# Exploring a minibinder against a Chryseobacterium PPC domain

The target is a PPC domain-containing protein from Chryseobacterium.

Target sequence: MNVSFFEGDLWTARKIENTYVVRLKNLTNMMDGLTDFALNQKINHGKIKGIGTLAEVTLSFFNPSIMKNFNIKFEEKISFSDIFGTVSELDGTPKFHLETTLKRENYTTLAGHLLDARIIGINEFFFYPLETEIIQFKSEMFGFN

Starting binder sequence: SRIVVEVPRDAIDDDDDDDNEVNFVQSITAAVLPLIGVPGDDPPVDVRVRVDDGDNLVITIIL

The two are predicted to dock like this:
Amino acid sequence: MNVSFFEGDLWTARKIENTYVVRLKNLTNMMDGLTDFALNQKINHGKIKGIGTLAEVTLSFFNPSIMKNFNIKFEEKISFSDIFGTVSELDGTPKFHLETTLKRENYTTLAGHLLDARIIGINEFFFYPLETEIIQFKSEMFGFN
Amino acid sequence: SRIVVEVPRDAIDDDDDDDNEVNFVQSITAAVLPLIGVPGDDPPVDVRVRVDDGDNLVITIIL
Repeated sequence: MNVSFFEGDLWTARKIENTYVVRLKNLTNMMDGLTDFALNQKINHGKIKGIGTLAEVTLSFFNPSIMKNFNIKFEEKISFSDIFGTVSELDGTPKFHLETTLKRENYTTLAGHLLDARIIGINEFFFYPLETEIIQFKSEMFGFN
Repeated sequence: SRIVVEVPRDAIDDDDDDDNEVNFVQSITAAVLPLIGVPGDDPPVDVRVRVDDGDNLVITIIL
């Protein structure tokens, strides 16, 4: 089993086979840390799963009555959160599409599209990069990209 | 505990009627309160509204 270690200004990471386990440093802006990591390891496409304690969580909701999104920022500590989604590349910049389920201290839960948060304490993010050869094979088989 | 809602101001009627903005804020607040666990009828919350130096209405709900 091959394990490699990497460190950036905002994160530490282990690569175990083809999976990364990333920990963002305390008080880091979550999206800054994840973006820096993806750029550092040249991750263009993949799946992401995470868990941790967050603060200043911002969710986005679509309101069909006004046909616009609105953002809700929780200026509170969220003791637990589950995060999942994807990373892709747009013009050399990683783009994340993240969903979360917030487990608030009042025992209520709220799921939504996650825009950003601040890391406060324990966290782990798992990156599952997509293999280029598998993607190319499927594209050639179906005749499109 | 503070909950901050940002809504693009261009979601309001272009007539710039102050009554339309008040009604809009009330509608958005009513939609948000259940999401953050506040009962929908006449809860004792403090709601403050400002317009930032951009295109957003900023609604602060203080619990």

Every structure and binding outcome here comes from computational prediction, not measurement.

## Round 1: I3L/I36V

The binder's Ile3, in its first strand, and Ile36, in its helix, both rest against target Phe74, and Ile36's backbone hydrogen-bonds to target Arg104. Relative to the starting design, our first parent, I3L/I36V is likely detrimental to binding.

Both replacements keep those contacts, although binder Ser1 loses a hydrogen bond to target Glu76. The hydrophobic fit may be poorer, but neither substitution can be singled out.

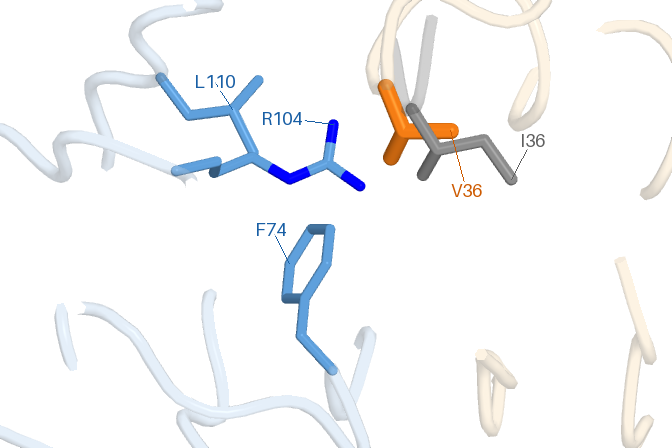
I36V beside target Phe74, Arg104 and Leu110, with the old side chain gray, the new one orange and target residues blue. The close-ups each come from a single predicted structure, whose polar contacts are dashed; the discussion ignores those that don't recur across predictions.

## Round 2: D10W

Asp10, in a binder loop, forms a salt bridge with target Lys68. Grafting D10W onto the parent is predicted to loosen its grip.

The variant cannot be placed reliably on the target. Trading a complementary charge for a bulky, neutral ring is a plausible cause.

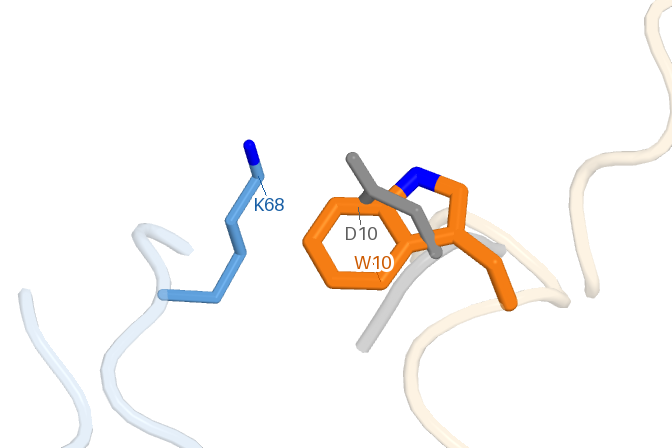
D10W with target Lys68.

## Round 3: V4I/F24A

Binder Val4 pairs backbones with target Lys73 and touches Glu75, while Phe24, on the binder's helix, meets target Ile66. For this binder, V4I/F24A is predicted to be binding-neutral, so the parent stays.

Ile4 preserves valine's contacts, and Ala24 makes no lasting ones. The Phe24 ring seems dispensable in this parent, unless Ile4 compensates for its loss.

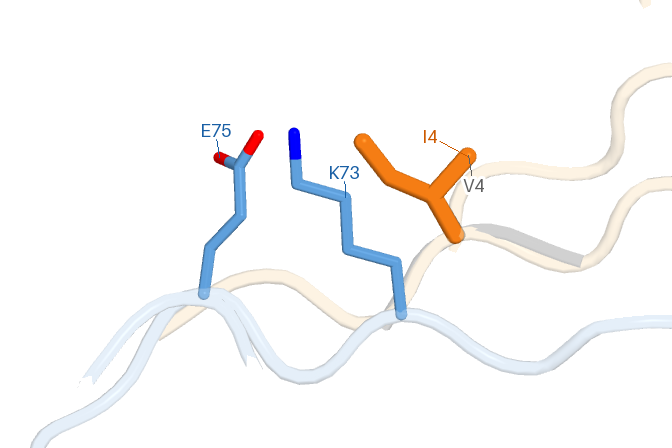
V4I with target Lys73 and Glu75.

## Round 4: S1Y/G37W

Ser1 opens the binder's first strand and hydrogen-bonds to target Glu76; Gly37, just past the helix, grazes target Arg104. In the S1Y/G37W variant, predicted recognition of the target is far poorer.

No dependable arrangement of the complex emerges. Either large ring might crowd the interface, or the loop may need glycine's flexibility.

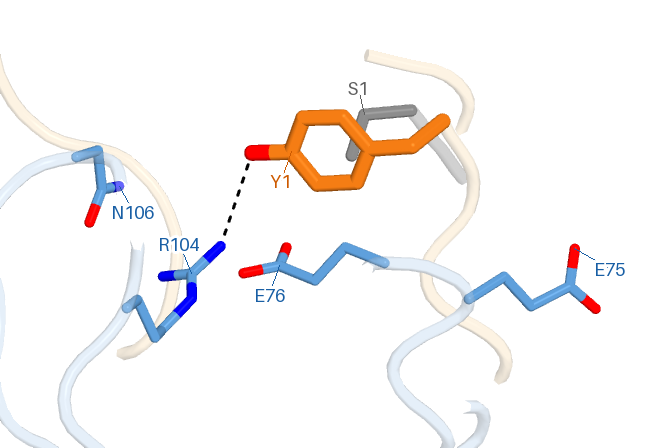
S1Y with target Glu75, Glu76, Arg104 and Asn106.

## Round 5: V4G

This substitution removes the binder's Val4 side chain, which lies against target Glu75. V4G is likely detrimental to binding compared with the parent.

The backbone bond to target Lys73 survives, but the Glu75 contact goes, as does binder Ser1's bond to target Glu76. Branched residues such as valine and isoleucine favor strands, so flexible glycine probably loosens this one.

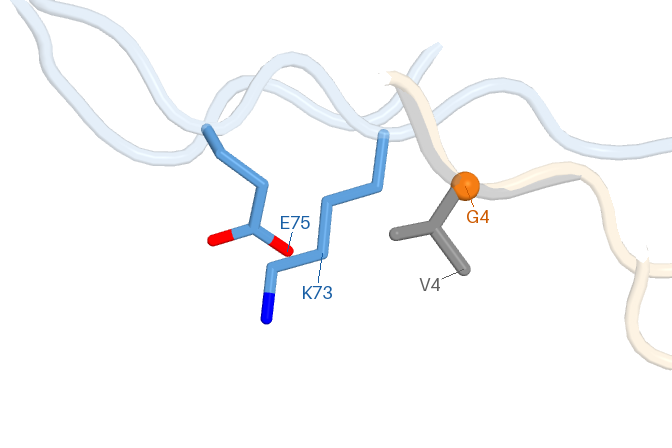
V4G with target Lys73 and Glu75.

## Round 6: R2A

Arg2, in the binder's first strand, holds target Glu75 through backbone hydrogen bonding, packing and a salt bridge. Putting R2A into the parent weakens its modelled grip.

Ala2 only skims target Lys73 and Glu75, and binder Ser1 again loses its bond. Arginine's long, positive side chain likely fastens this end of the strand to an acidic patch.

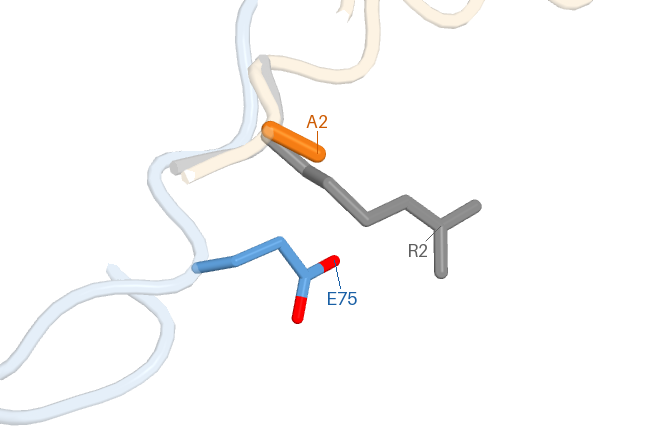
R2A with target Glu75.

## Round 7: E6T/A31Y

Binder Glu6 pairs its strand backbone with target Asn71, while Ala31 on the helix has no consistent target contact. For this binder, E6T/A31Y is predicted to help binding, and the variant becomes the parent.

Thr6 keeps the backbone bond, and Tyr31 reaches target Phe70. The gain could come from that aromatic packing, from threonine's preference for strands, or from both.

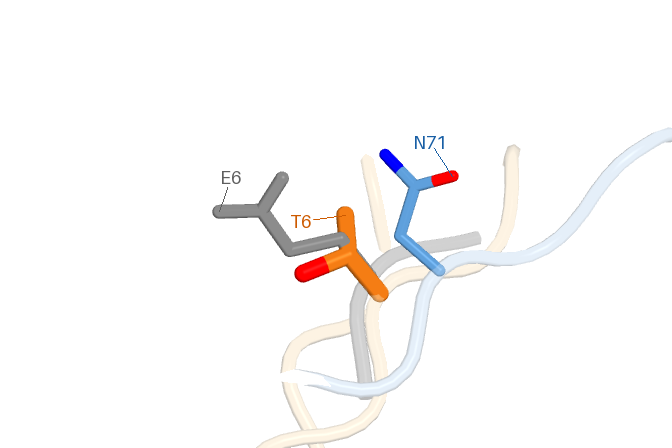
E6T with target Asn71.

## Round 8: I28F

Ile28 sits one helical turn from the binder's new Tyr31, without steadily touching the target. In the I28F variant, computed recognition is far better, and this design takes over as parent.

Phe28 nestles against target Asn63, Ile66 and Phe70. Binder Tyr31 now also meets Asn63, and binder Ile36 replaces Val32 against target Ile72. The longer, flat side chain appears to fill a largely hydrophobic gap that isoleucine cannot span.

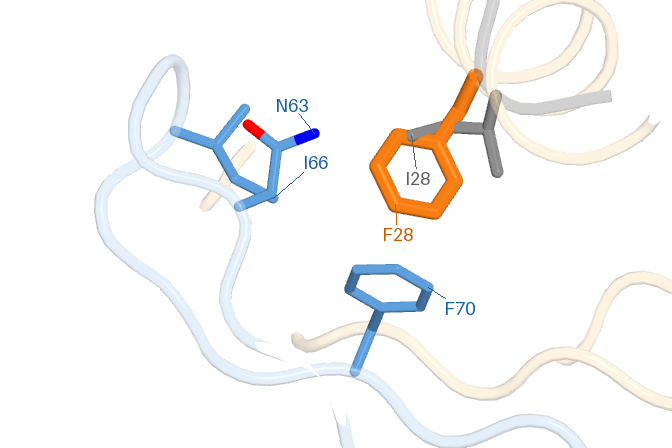
I28F with target Asn63, Ile66 and Phe70.

## Round 9: D46A

Asp46, in the binder's second strand, has no stable partner on the target. D46A is likely neutral for binding and is not kept.

Ala46 finds no partner either, suggesting that this charge lies too far from the interface to matter.

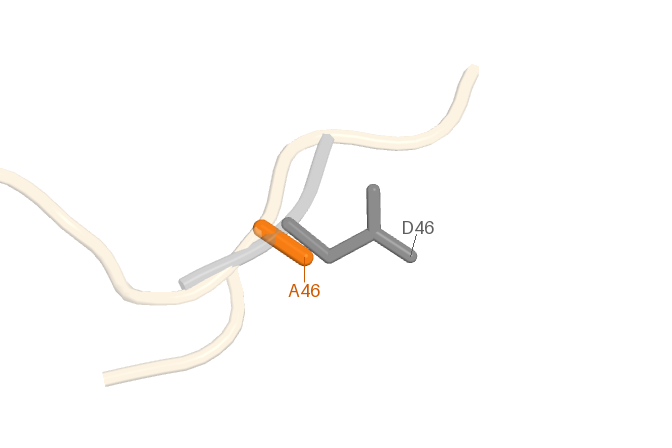
D46A, with no target residue close enough to draw.

## Round 10: D42V/V45K

Neither Asp42, in a binder loop, nor Val45, in its second strand, consistently contacts the target. Adding D42V/V45K leaves the predicted grip about the same, and the parent stands.

The new residues also stay off the target, which probably explains why the shift toward positive charge does so little.

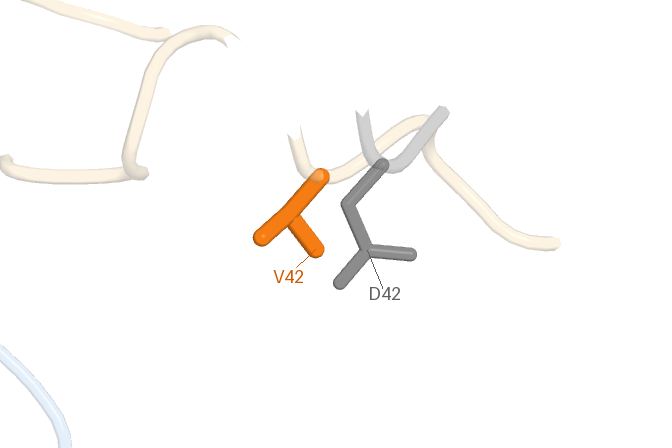
D42V, with no target residue in drawing range.

## Round 11: F24H

The binder's Phe24 leans on target Ile66, a contact it now shares with Phe28. For this binder, F24H is predicted to hinder binding severely.

His24 makes no lasting contact and the binder shifts. Its Pro8 and Asp10 lose hold of target Lys68, and Phe28 leaves target Asn63. Since alanine is tolerated in round 3, lost packing alone is an incomplete explanation. Polar histidine may suit this spot poorly, or the position may matter more with Phe28 beside it.

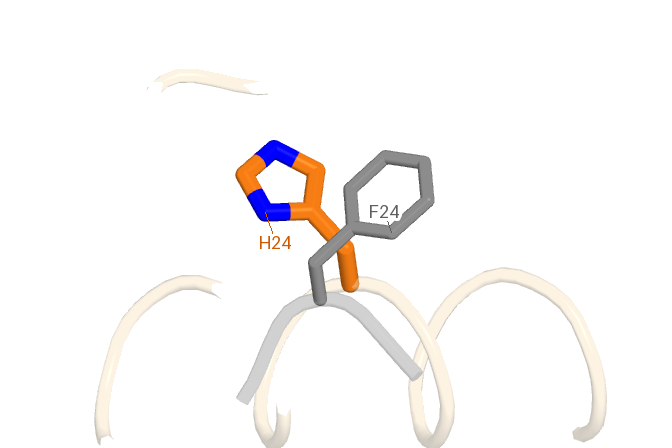
F24H, with the old binder laid onto the new pose and no target residue close enough to draw.

## Round 12: T29V/D46A

Thr29 on the binder's helix, like Asp46, lacks a persistent target contact. In the T29V/D46A variant, predicted recognition is essentially intact, and the parent is retained.

Neither new residue engages the target. Binder Phe28 loses target Asn63, and Ile36 loses a backbone bond to target Asn106, so those contacts seem expendable.

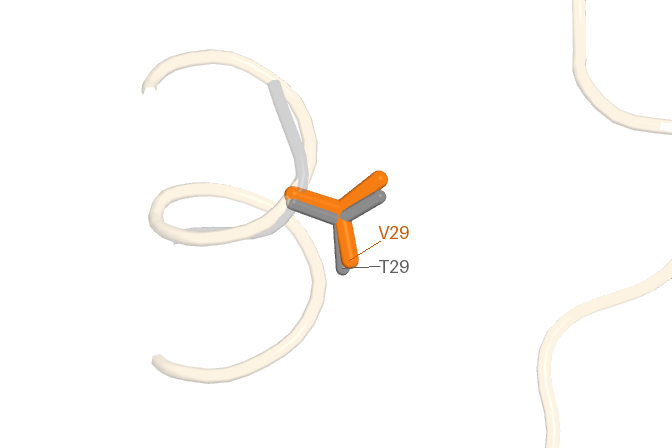
T29V, with no target residue near enough to show.

## Round 13: I3Y/F24V

Binder Ile3 touches target Phe74, and binder Phe24 touches target Ile66. Relative to the parent, I3Y/F24V is likely very detrimental to binding.

Tyr3 keeps Phe74, lies against target Glu76 and hydrogen-bonds to both Glu76 and Arg104, while Val24 has no steady contact. Packing rearranges elsewhere: some contacts form, but binder Val7 and Pro8 lose target Phe70 and Lys68, respectively. Either substitution could be responsible, and the added hydrogen bonds do not rescue the pair.

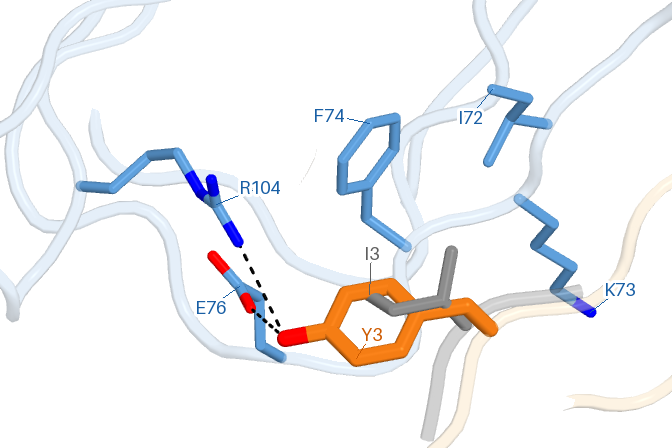
I3Y with target Ile72, Lys73, Phe74, Glu76 and Arg104.

## Round 14: I3L

Binder Ile3, next to target Phe74, now changes alone. Grafting I3L onto the parent leaves its expected grip about the same, so it is not adopted.

Leu3 contacts target Ile72 and Phe74. Binder Leu35 gains target Phe61 and Phe70, while binder Phe24 loses Ile66 and Ile36 loses Ile72 and Asn106. These changes may balance out. The result hints that I36V causes the decline in round 1, though the parents differ.

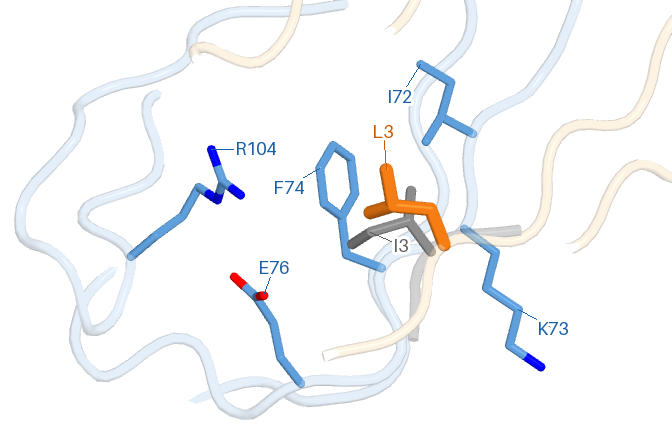
I3L with target Ile72, Lys73, Phe74, Glu76 and Arg104.

## Round 15: I36Q

The binder's Ile36 sits against target Ile72 and Phe74, its backbone bonded to target Arg104 and Asn106. For this binder, I36Q is computed to hinder binding greatly.

The variant's placement is too uncertain to read contacts from. Glutamine's polar amide is probably a poor match for this hydrophobic patch.

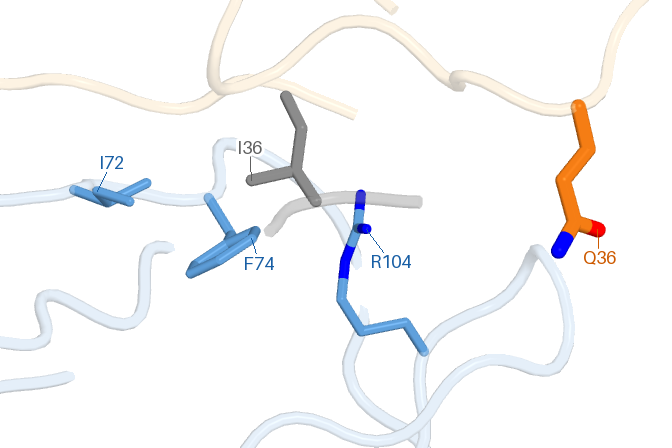
I36Q laid onto the parent's pose, with target Ile72, Phe74 and Arg104.

## Round 16: N23R

Asn23 neighbors Phe24 on the binder's helix but makes no regular target contact. In the N23R variant, modelled recognition is about unchanged, and the parent remains.

Arg23 does not engage the target either, presumably leaving its charge in solvent.

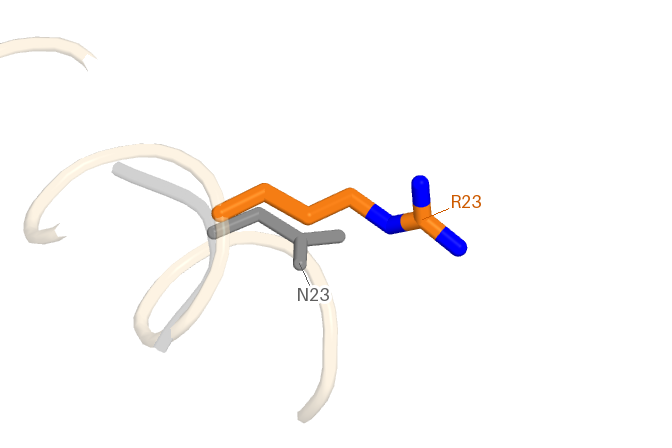
N23R, with no target residue close enough to show.

## Round 17: F28I/G37T

Binder Phe28 contacts target Asn63, Ile66 and Phe70, while loop residue Gly37 brushes target Arg104, Asn106 and Thr108. F28I/G37T is likely highly detrimental to binding relative to the parent.

Ile28 only grazes Asn63, and Thr37 lightly touches Asn106 and Thr108. Given round 8, losing the ring is probably the main cost, although G37T may contribute.

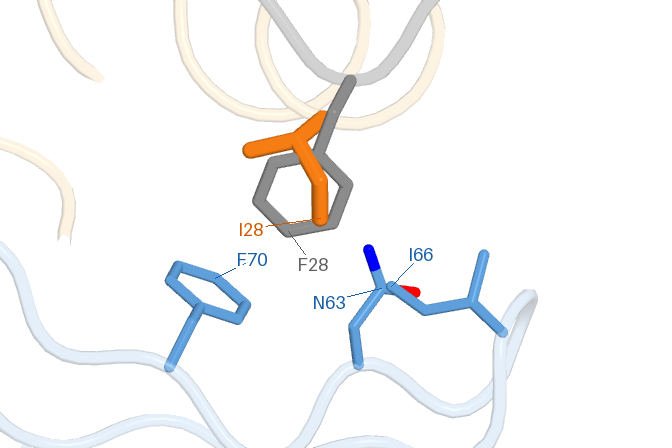
F28I with target Asn63, Ile66 and Phe70.

## What this target wants from a binder

The best design is the round 8 variant, E6T/I28F/A31Y, which has a confidently modelled interface and is predicted to bind far better than the start.

Final sequence: SRIVVTVPRDAIDDDDDDDNEVNFVQSFTAYVLPLIGVPGDDPPVDVRVRVDDGDNLVITIIL

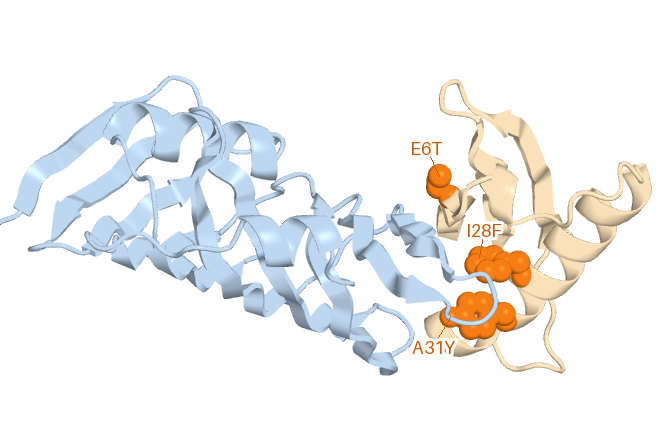
The final complex, with the target pale blue, the binder pale orange and side chains that differ from the start as orange spheres.

The predictions favor a binder strand whose positions 2, 4 and 6 pair backbones with target Glu75, Lys73 and Asn71. On the binder, they favor valine or possibly isoleucine at 4, isoleucine or leucine at 3, and complementary charges at either end: Arg2 for target Glu75 and Asp10 for target Lys68.

Alongside that strand, they favor a helix covering the target's hydrophobic surface. Binder Phe28, over target Ile66 and Phe70, brings the clearest gain, while Tyr31 is supported only together with Thr6. Binder Ile36 suits target Ile72 and Phe74, and Phe24 is the safest choice once Phe28 is present.

The predictions argue against glycine at binder position 4, removing either salt bridge, and polar replacements such as His24 or Gln36. Enlarging Gly37 looks risky, though it is never tested alone. The substitutions tried off the interface, at binder positions 23, 29, 42, 45 and 46, make little predicted difference.